Minibinder design against a DUF2493 domain-containing protein

The target is a DUF2493 domain-containing protein from metagenomes.

Target sequence: MRFAIVGSRTFNDSILFEGILWDFLRIRRGTIPQDTIISGGAKGADSLAKKYATEESVPYLEFPAEWDKYGKRAGYLRNQTIVDNCDMVLAFWKGVSKGTQDTIEKAKKAKKPTFIVYI

Starting binder sequence: MSKLEKYKKKNKKKLKKQKKKAEKLEKEFDENDPEKYPELKKLMKELKEIMESLLEKVDPRFDLPEAIDSLAEYQDKIIEEIKKQ

The two are predicted to dock like this:
Amino acid sequence: MRFAIVGSRTFNDSILFEGILWDFLRIRRGTIPQDTIISGGAKGADSLAKKYATEESVPYLEFPAEWDKYGKRAGYLRNQTIVDNCDMVLAFWKGVSKGTQDTIEKAKKAKKPTFIVYI
Amino acid sequence: MSKLEKYKKKNKKKLKKQKKKAEKLEKEFDENDPEKYPELKKLMKELKEIMESLLEKVDPRFDLPEAIDSLAEYQDKIIEEIKKQ
């Protein structure tokens, strides 16, 4: 199963992130490798997801925004690509960021399981 | 009982109901034609495992009602796919 990690670009608490992700992975009763982590390659939660996947040898797919090609819209287009390619979403959200909100709304519209962690 | 404890108890009861619904559907797949819908069967098994994990323990920072509602919508989507066949 592919699960997308999204969240605040200012979320850098690796201890909290790893603790949440450990509990989240135990929700699925697998510490390995039925799952793939998907991220957008941004700062913050995305970077923590990449670091976690590397350290724990979890399969990882990255969908970076194509800023040079699409300019200002690149982030929102990338969010749709993330939702289209995932089975579920885990969001680390401060409750106000528009980028994370956009991904949450797209996931809910697609009726994909959406797990919100308030930070 | 604290407000948080009442909230968790209510959501846990709702989650157990959703888990039983998933178990019933998984049984139907096994009994009728276990080889016809391998992807749907896998999805129902994974959905059941997610619900089991949420019943054991989840970090209080999770929006548990949102998680339960999104899982229920996903389950309904799977049921709708079954009905098309």
């Amino acid at each position: 199963m592919r699960f997308a990690i999204v969240g605040s670009r200012t979320f850098n608490d690796s201890i909290l992130f790893e603790g949440i992700l450990w509990d989240f992975l135990r929700i699925r009763r697998g510490t390995i490798p039925q799952d793939t982590i998907i991220s957008g390659g941004a700062k913050g939660a995305d970077s923590l997801a990449k670091k976690y996947a590397t350290e724990e040898s979890v399969p990882y797919l990255e969908f970076p925004a194509e800023w040079d090609k699409y300019g200002k819209r690149a982030g929102y287009l990338r969010n749709q690509t993330i939702v289209d390619n995932c089975d579920m979403v885990l969001a680390f959200w401060k409750g106000v960021s528009k980028g994370t909100q956009d991904t949450i709304e797209k996931a809910k519209k697609a009726k994909k399981p959406t797990f919100i962690v308030y930070i | 009982m604290s407000k948080l404890e009442k909230y968790k108890k209510k959501n846990k009861k709702k989650l157990k109901k959703q888990k039983k619904k998933a178990e019933k559907l998984e049984k139907e797949f096994d009994e009728n034609d276990p080889e016809k819908y391998p992807e749907l069967k896998k999805l129902m098994k994974e959905l059941k495992e997610i619900m089991e994990s949420l019943l054991e323990k989840v970090d209080p920072r999770f929006d548990l009602p949102e998680a339960i509602d999104s899982l229920a919508e996903y389950q309904d989507k799977i049921i709708e796919e079954i009905k098309k066949q």

Every structure here, and every gain, loss or tie in binding, is a computed estimate rather than a measurement.

Trial 1 makes the binder replacements Ile50→Glu, Glu56→Ala and Arg61→Phe, which are predicted to weaken affinity greatly. No reliable complex emerges. In the starting design, Ile50 rests against target Met88 and Phe115, Glu56 forms a salt bridge with target Arg29, and Arg61 touches target Leu16. Putting a charge against a hydrophobic patch is one plausible cost.

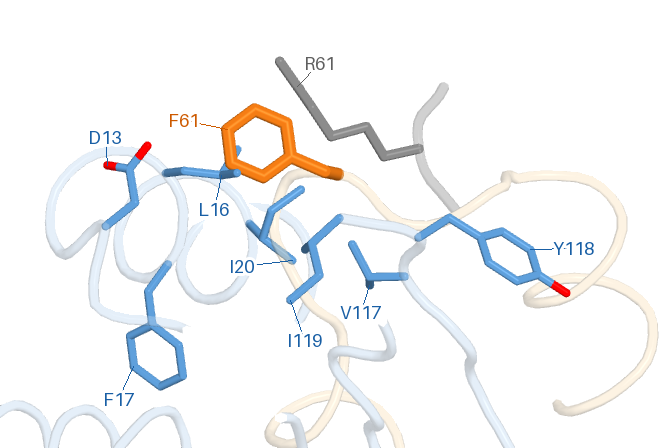
Arg61→Phe overlaid on the earlier pose near target Leu16 and Tyr118, with the old side chain gray, the new one orange and target residues blue. Only one of the repeated predictions is pictured each time, with dashes for its possible hydrogen bonds; the text counts only contacts that most of the models share.

In trial 2, adding Ile50→Arg, Ser53→Tyr, Ala67→Gly and Tyr74→Phe should make binding much weaker. The variant cannot be placed with confidence. Ser53 and Ala67 normally meet target Ile27 and Phe115, so the set may crowd one contact and empty another, while again putting a charge at position 50.

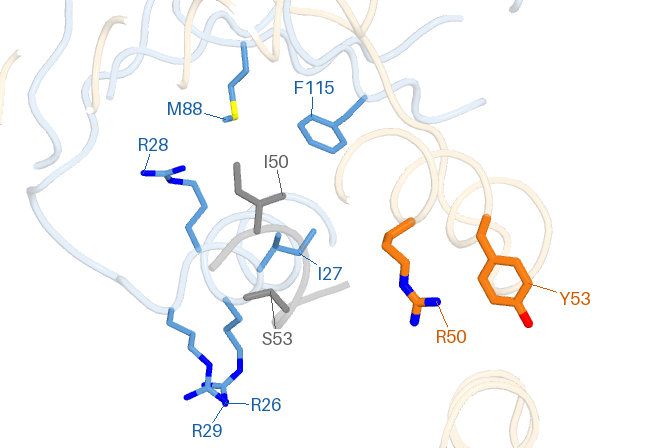
Ile50→Arg and Ser53→Tyr overlaid on the earlier pose near target Ile27, Met88 and Phe115.

Trial 3 combines Glu46→Gly and Tyr74→Ile, and predicted affinity drops sharply. The original residues touch target Met1 and Pro113, respectively. Glycine leaves no side chain to offer Met1, but without a dependable pose neither replacement can be singled out.

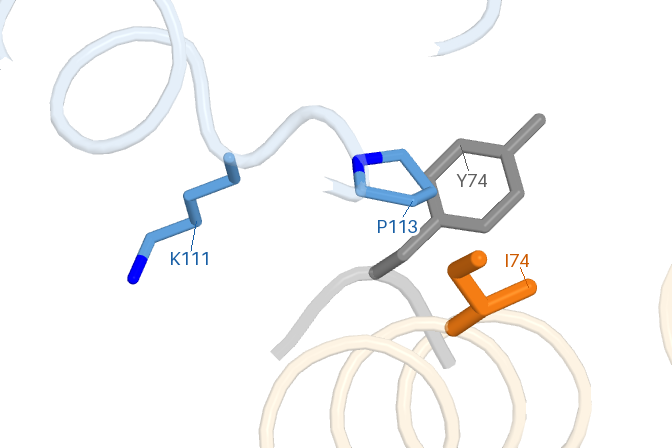
Tyr74→Ile beside target Lys111 and Pro113.

The trial 4 variant, with Ile50→Val, Leu54→Met and Arg61→Ala, is predicted to be a far worse binder than the best design so far. Its placement is uncertain. Leu54 has no steady target contact to lose, whereas shortening the other side chains may withdraw packing from target Met88, Phe115 and Leu16.

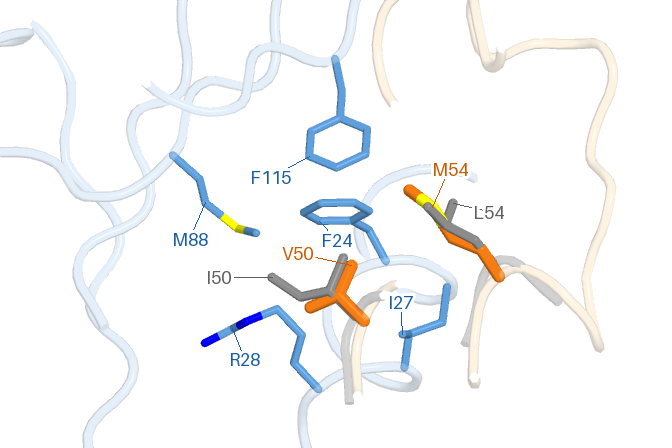
Ile50→Val and Leu54→Met near target Phe24, Met88 and Phe115.

Trial 5 pairs Ile50→Val with Ser53→Pro, at a large predicted cost in affinity. No convincing binding mode is found. Both positions lie in the binder's second helix, where valine offers less hydrophobic surface and proline may distort the stretch facing target Ile27.

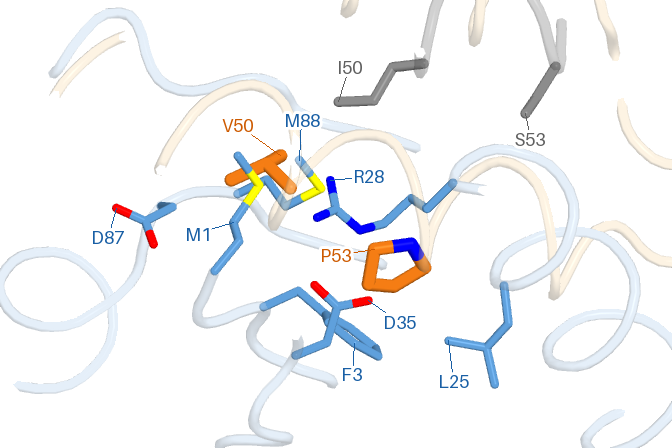
Ile50→Val and Ser53→Pro overlaid on the earlier pose, with target Met1, Phe3, Arg28 and Met88.

In trial 6, Ile50→Arg and Asp63→Ala should loosen binding considerably. The modelled complex is unreliable. Asp63, in a binder loop, makes a backbone hydrogen bond with target Ile116 and also hydrogen-bonds to target Tyr118. Alanine keeps the backbone groups but has no polar side chain, a possible loss on top of the charge at position 50.

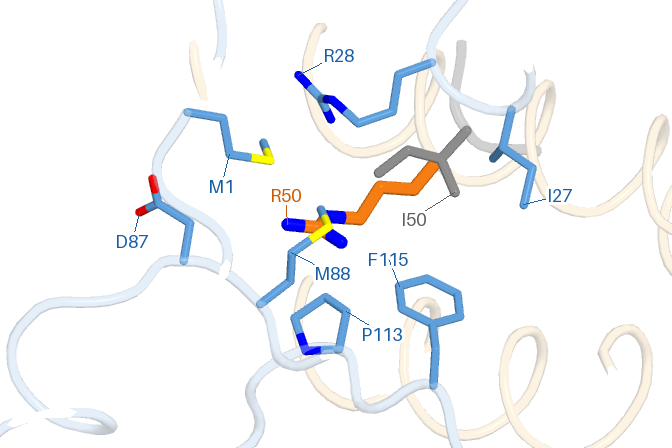
Ile50→Arg overlaid on the earlier pose near target Met88 and Phe115.

For trial 7, with Leu54→Met, Ala67→Leu, Leu71→Tyr and Glu73→Lys, predicted affinity falls steeply. No pose is trustworthy. In the binder's third helix, Ala67 and Leu71 both meet target Phe115, where larger residues may not fit. Glu73 only grazes target Lys108 and Lys111, but lysine would bring a like charge toward them.

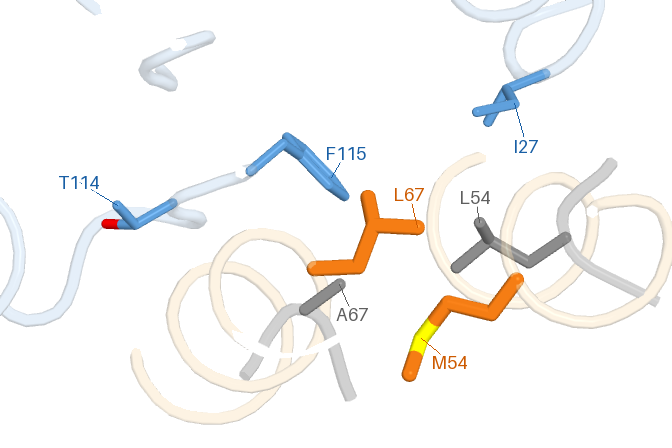
Leu54→Met and Ala67→Leu overlaid on the earlier pose near target Ile27, Thr114 and Phe115.

Trial 8 introduces Glu46→Asp, Arg61→Tyr, Phe62→Gln and Glu66→His, giving a much poorer predicted binder. It finds no clear seat on the target. Phe62 normally nestles among target Ile20, Phe24, Leu90, Phe115 and Val117, a hydrophobic pocket that probably suits glutamine badly. Histidine also gives up the acid that pairs with target Lys108.

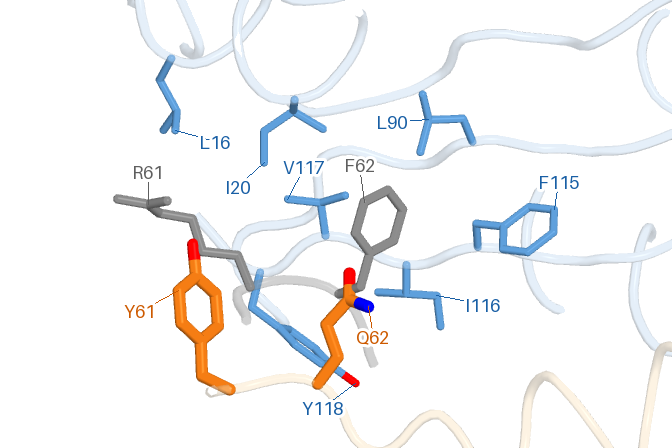
Phe62→Gln and Arg61→Tyr overlaid on the earlier pose near target Leu16, Ile20, Phe115 and Val117.

Trial 9 brings Lys42→Arg, Glu46→Ala and Tyr74→Ile, which improve predicted affinity. Arg42 just reaches target Met1, Ala46 keeps the contact with it, and Ile74 extends from target Pro113 to Lys111 and Lys112. Elsewhere, binder Leu47 gains target Pro113 and binder Glu73 pairs with target Lys111, although binder Phe62 loses target Ile20 and Leu90. Ile74 also appeared in trial 3, so its effect evidently depends on, or is outweighed by, its companions. All three replacements are carried forward.

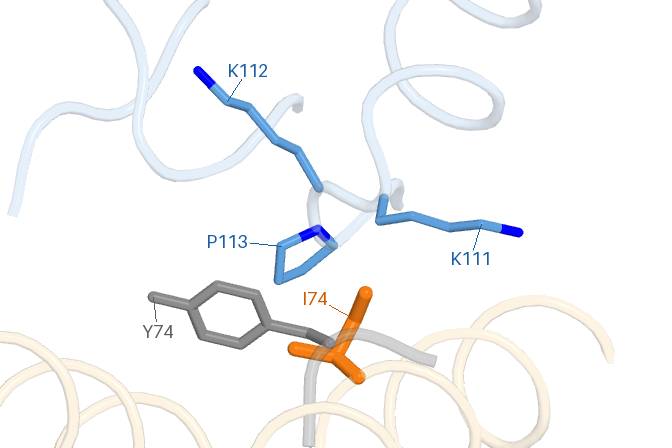
Tyr74→Ile beside target Lys111, Lys112 and Pro113.

In trial 10, adding Glu52→Arg, Glu56→Arg and Glu66→Ser should make binding weaker. The binder shifts on the target. Arg56 gains a hydrogen bond to the backbone of target Asp23, but Arg52 sits near the like charge of target Arg26, and Ser66 drops the salt bridge to target Lys108. Trading acids away beside these basic residues is a likely cost.

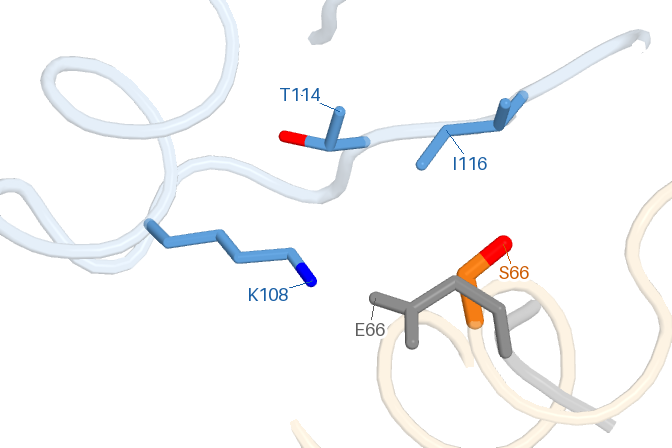
Glu66→Ser near target Lys108, Thr114 and Ile116.

With Glu56→Ala and Phe62→Asp in trial 11, predicted affinity goes far down. No credible pose remains. Glu56 has no steady contact in the best design so far, while Phe62 lies against target Phe24, Phe115 and Val117. Suspicion therefore falls on exchanging a well-buried ring for a small, charged group.

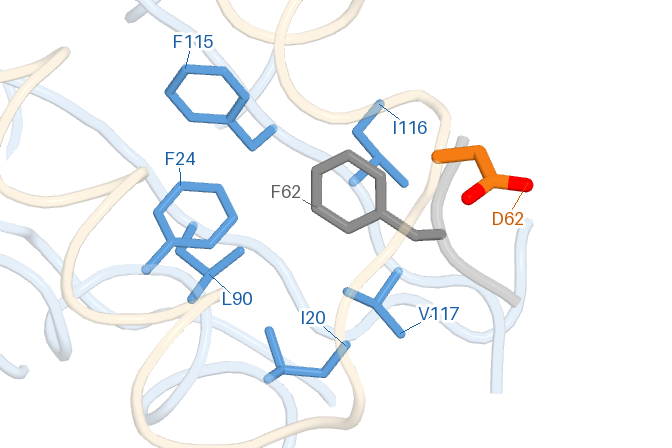
Phe62→Asp overlaid on the earlier pose among target Ile20, Phe24, Phe115 and Val117.

Trial 12 makes Ala46→Pro, Leu47→Phe, Lys48→Phe and Ile74→Tyr, and is predicted to bind better than the best design so far. Leu47 touched target Met88 and Pro113, and Phe47 adds Met1 and Phe115, suggesting that the larger ring covers this hydrophobic surface more fully. Pro46 still meets target Met1, Phe48 has no steady target contact, and the restored Tyr74 touches only target Pro113. The credit cannot be divided, and all four are kept.

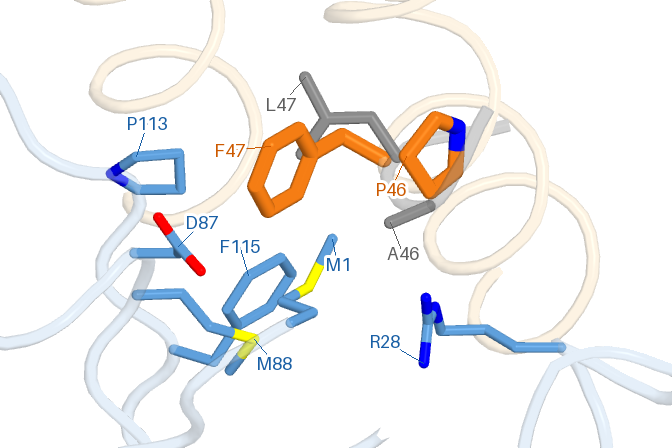
Leu47→Phe and Ala46→Pro near target Met1, Met88, Pro113 and Phe115.

Trial 13, with Leu71→Pro, Tyr74→Gln and Lys77→His, greatly weakens predicted affinity. The pose becomes uncertain. Leu71 and Tyr74 had covered target Pro113, while Lys77 had touched target Lys111 and hydrogen-bonded to the backbone of target Ala110. Proline may bend the third helix, and the other replacements may serve those contacts less well.

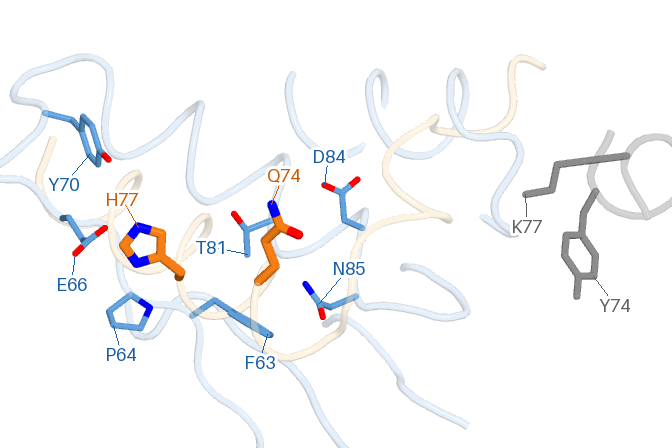
Lys77→His and Tyr74→Gln overlaid on the earlier pose, with target Phe63, Pro64, Tyr70 and Asp84.

In trial 14, Asp63→Ser, Ala67→Leu and Glu73→Asp should make binding far weaker. No dependable complex results. The replacements alter the residues meeting target Tyr118, Phe115 and Lys111, respectively. Leu67 recurs from trial 7, which fits the idea of limited room beside Phe115, although neither trial isolates it.

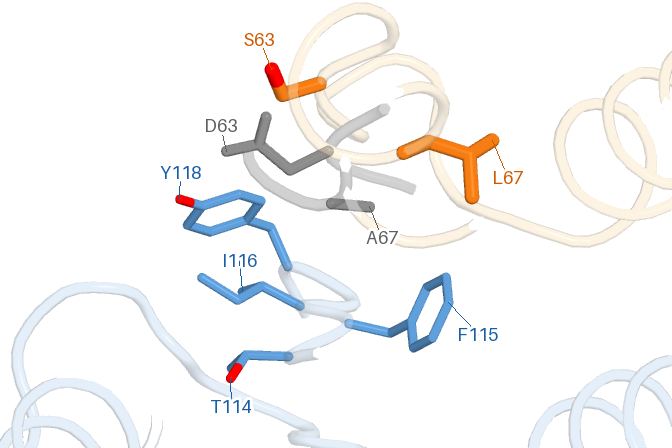
Asp63→Ser and Ala67→Leu near target Phe115, Ile116 and Tyr118.

Predicted affinity for trial 15, carrying Ile50→Trp, Lys57→Asn and Ser70→Asn, is much lower. The binder has no well-defined placement. Ile50 by now lies against target Phe24 and Phe115, where tryptophan may be too bulky. Asn57 cannot keep the salt bridge to target Asp23, and Asn70 may not reproduce serine's close hydrogen bond to the backbone of target Thr114.

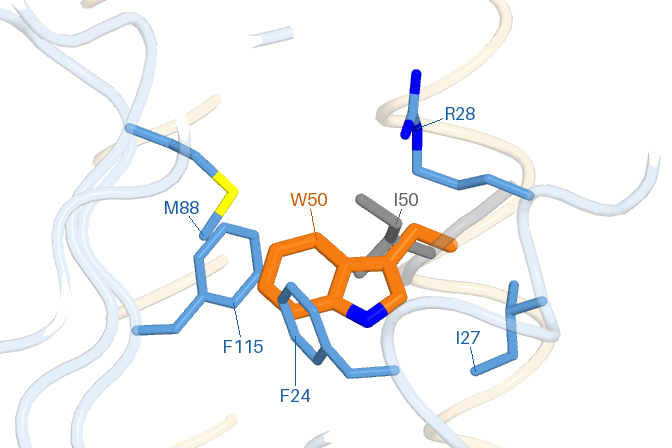
Ile50→Trp overlaid on the earlier pose near target Phe24, Met88 and Phe115.

Trial 16 combines Phe62→Gln, Glu66→Asp, Leu71→Phe and Glu73→Leu into a far worse predicted binder. Gln62 touches only target Phe115, abandoning the ring's contacts with Ile20, Phe24 and Val117, and neighboring binder Asp63 loses its hydrogen bond to target Tyr118. Asp66 still pairs with target Lys108 and Phe71 still meets target Pro113, while Leu73 hardly reaches target Lys111. The vacated pocket is the likeliest explanation.

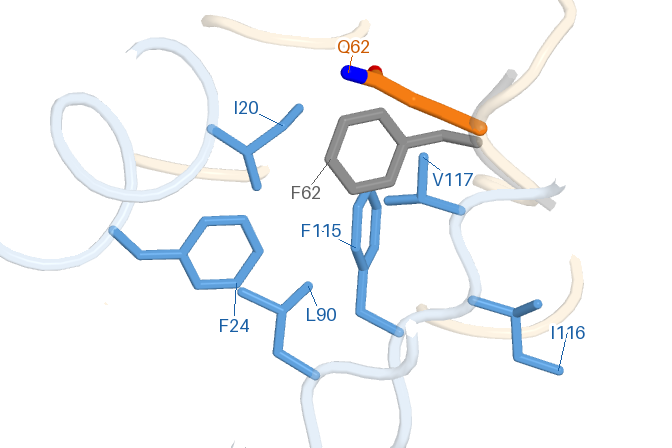
Phe62→Gln among target Ile20, Phe24, Phe115 and Val117.

In trial 17, Pro46→Ala and Glu66→Asp raise predicted affinity. Position 46 moves from target Met1 to Arg28, and Asp66 holds the salt bridge to target Lys108 with less packing against it. Binder Leu43 gains target Met1 and Met88, and binder Glu49 gains target Ile27, while binder Phe47 and Leu71 lose target Met1 and Pro113, respectively. The second helix may settle better with alanine, though the replacements are not tested separately. Both are carried forward.

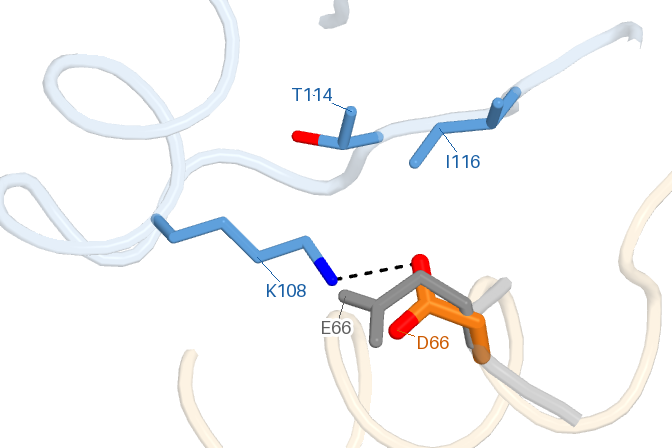
Glu66→Asp near target Lys108, Thr114 and Ile116.

Adding Gln18→Tyr, Ala22→Phe, Phe47→Leu and Asp66→Glu in trial 18 should weaken binding. Positions 18 and 22, in the first helix, make no steady target contact before or after, and Glu66 retains the bridge to target Lys108. Leu47 trades target Met88 for Met1, binder Leu43 also loses Met88, and binder Glu49 loses its salt bridge to target Arg28. The smaller residue at 47 may loosen this part of the interface.

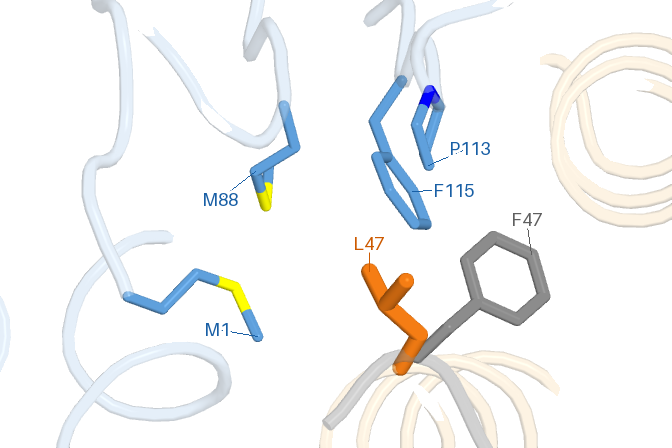
Phe47→Leu near target Met1, Met88, Pro113 and Phe115.

Trial 19 makes Arg42→Met and Arg61→Tyr, and predicted affinity declines steeply. Met42 meets target Ile32, whereas arginine brushed Met1. Tyr61 keeps the contact with target Leu16 and the backbone hydrogen bond to Tyr118, and adds Val117. Elsewhere, binder Leu43, Phe47 and Glu49 lose target Met88, Phe115 and Arg28, respectively. Those losses may matter, but the contacts do not clearly explain so large a drop.

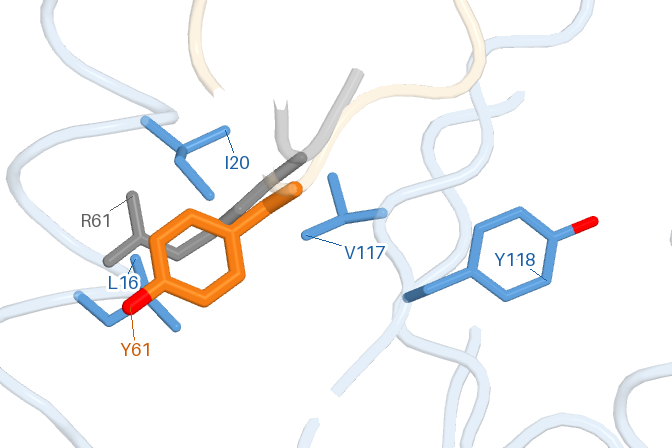
Arg61→Tyr near target Leu16, Ile20, Val117 and Tyr118.

The best design overall comes from trial 17. It has a confidently modelled interface and is predicted to bind far better than the start, from which it differs by Lys42→Arg, Glu46→Ala, Leu47→Phe, Lys48→Phe and Glu66→Asp.

Final binder sequence: MSKLEKYKKKNKKKLKKQKKKAEKLEKEFDENDPEKYPELKRLMKAFFEIMESLLEKVDPRFDLPDAIDSLAEYQDKIIEEIKKQ

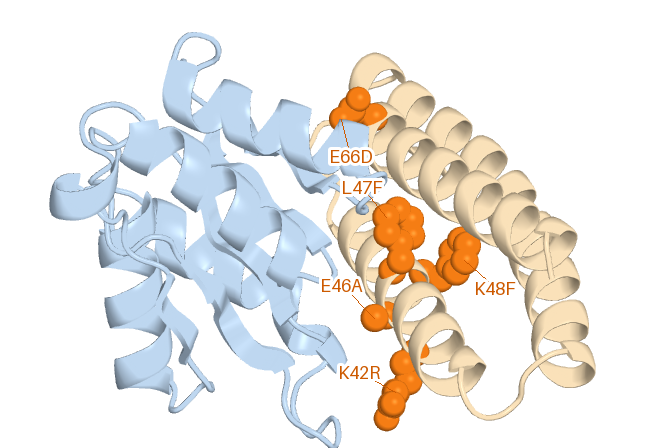
The whole final complex, with the target pale blue, the binder pale orange and side chains that differ from the start as orange spheres.

The predictions favor a binder that covers the target's hydrophobic face around Phe24, Met88, Pro113 and Phe115. Binder Leu43, Phe47, Ile50, Met51 and Leu54 do this from the second helix, and Tyr74 meets Pro113 from the third. In the loop, aromatic Phe62 fills the pocket at target Ile20, Phe24 and Val117, while Arg61 and Asp63 make backbone hydrogen bonds to target Tyr118 and Ile116. Small binder residues, Ala67 and Ser70, suit the close approach to target Phe115 and Thr114. Around the edge, the predictions favor complementary charges: acids at binder positions 49, 66 and 73 for target Arg28, Lys108 and Lys111, and binder Lys57 for target Asp23.

On the binder, they argue against polar residues at 62, charge or a change of size at 50, extra bulk at 67, proline at 53 or 71, positive charge near target Arg26, and replacing Arg61 or Asp63. Since every trial changes several residues together, each preference is an inference from combinations.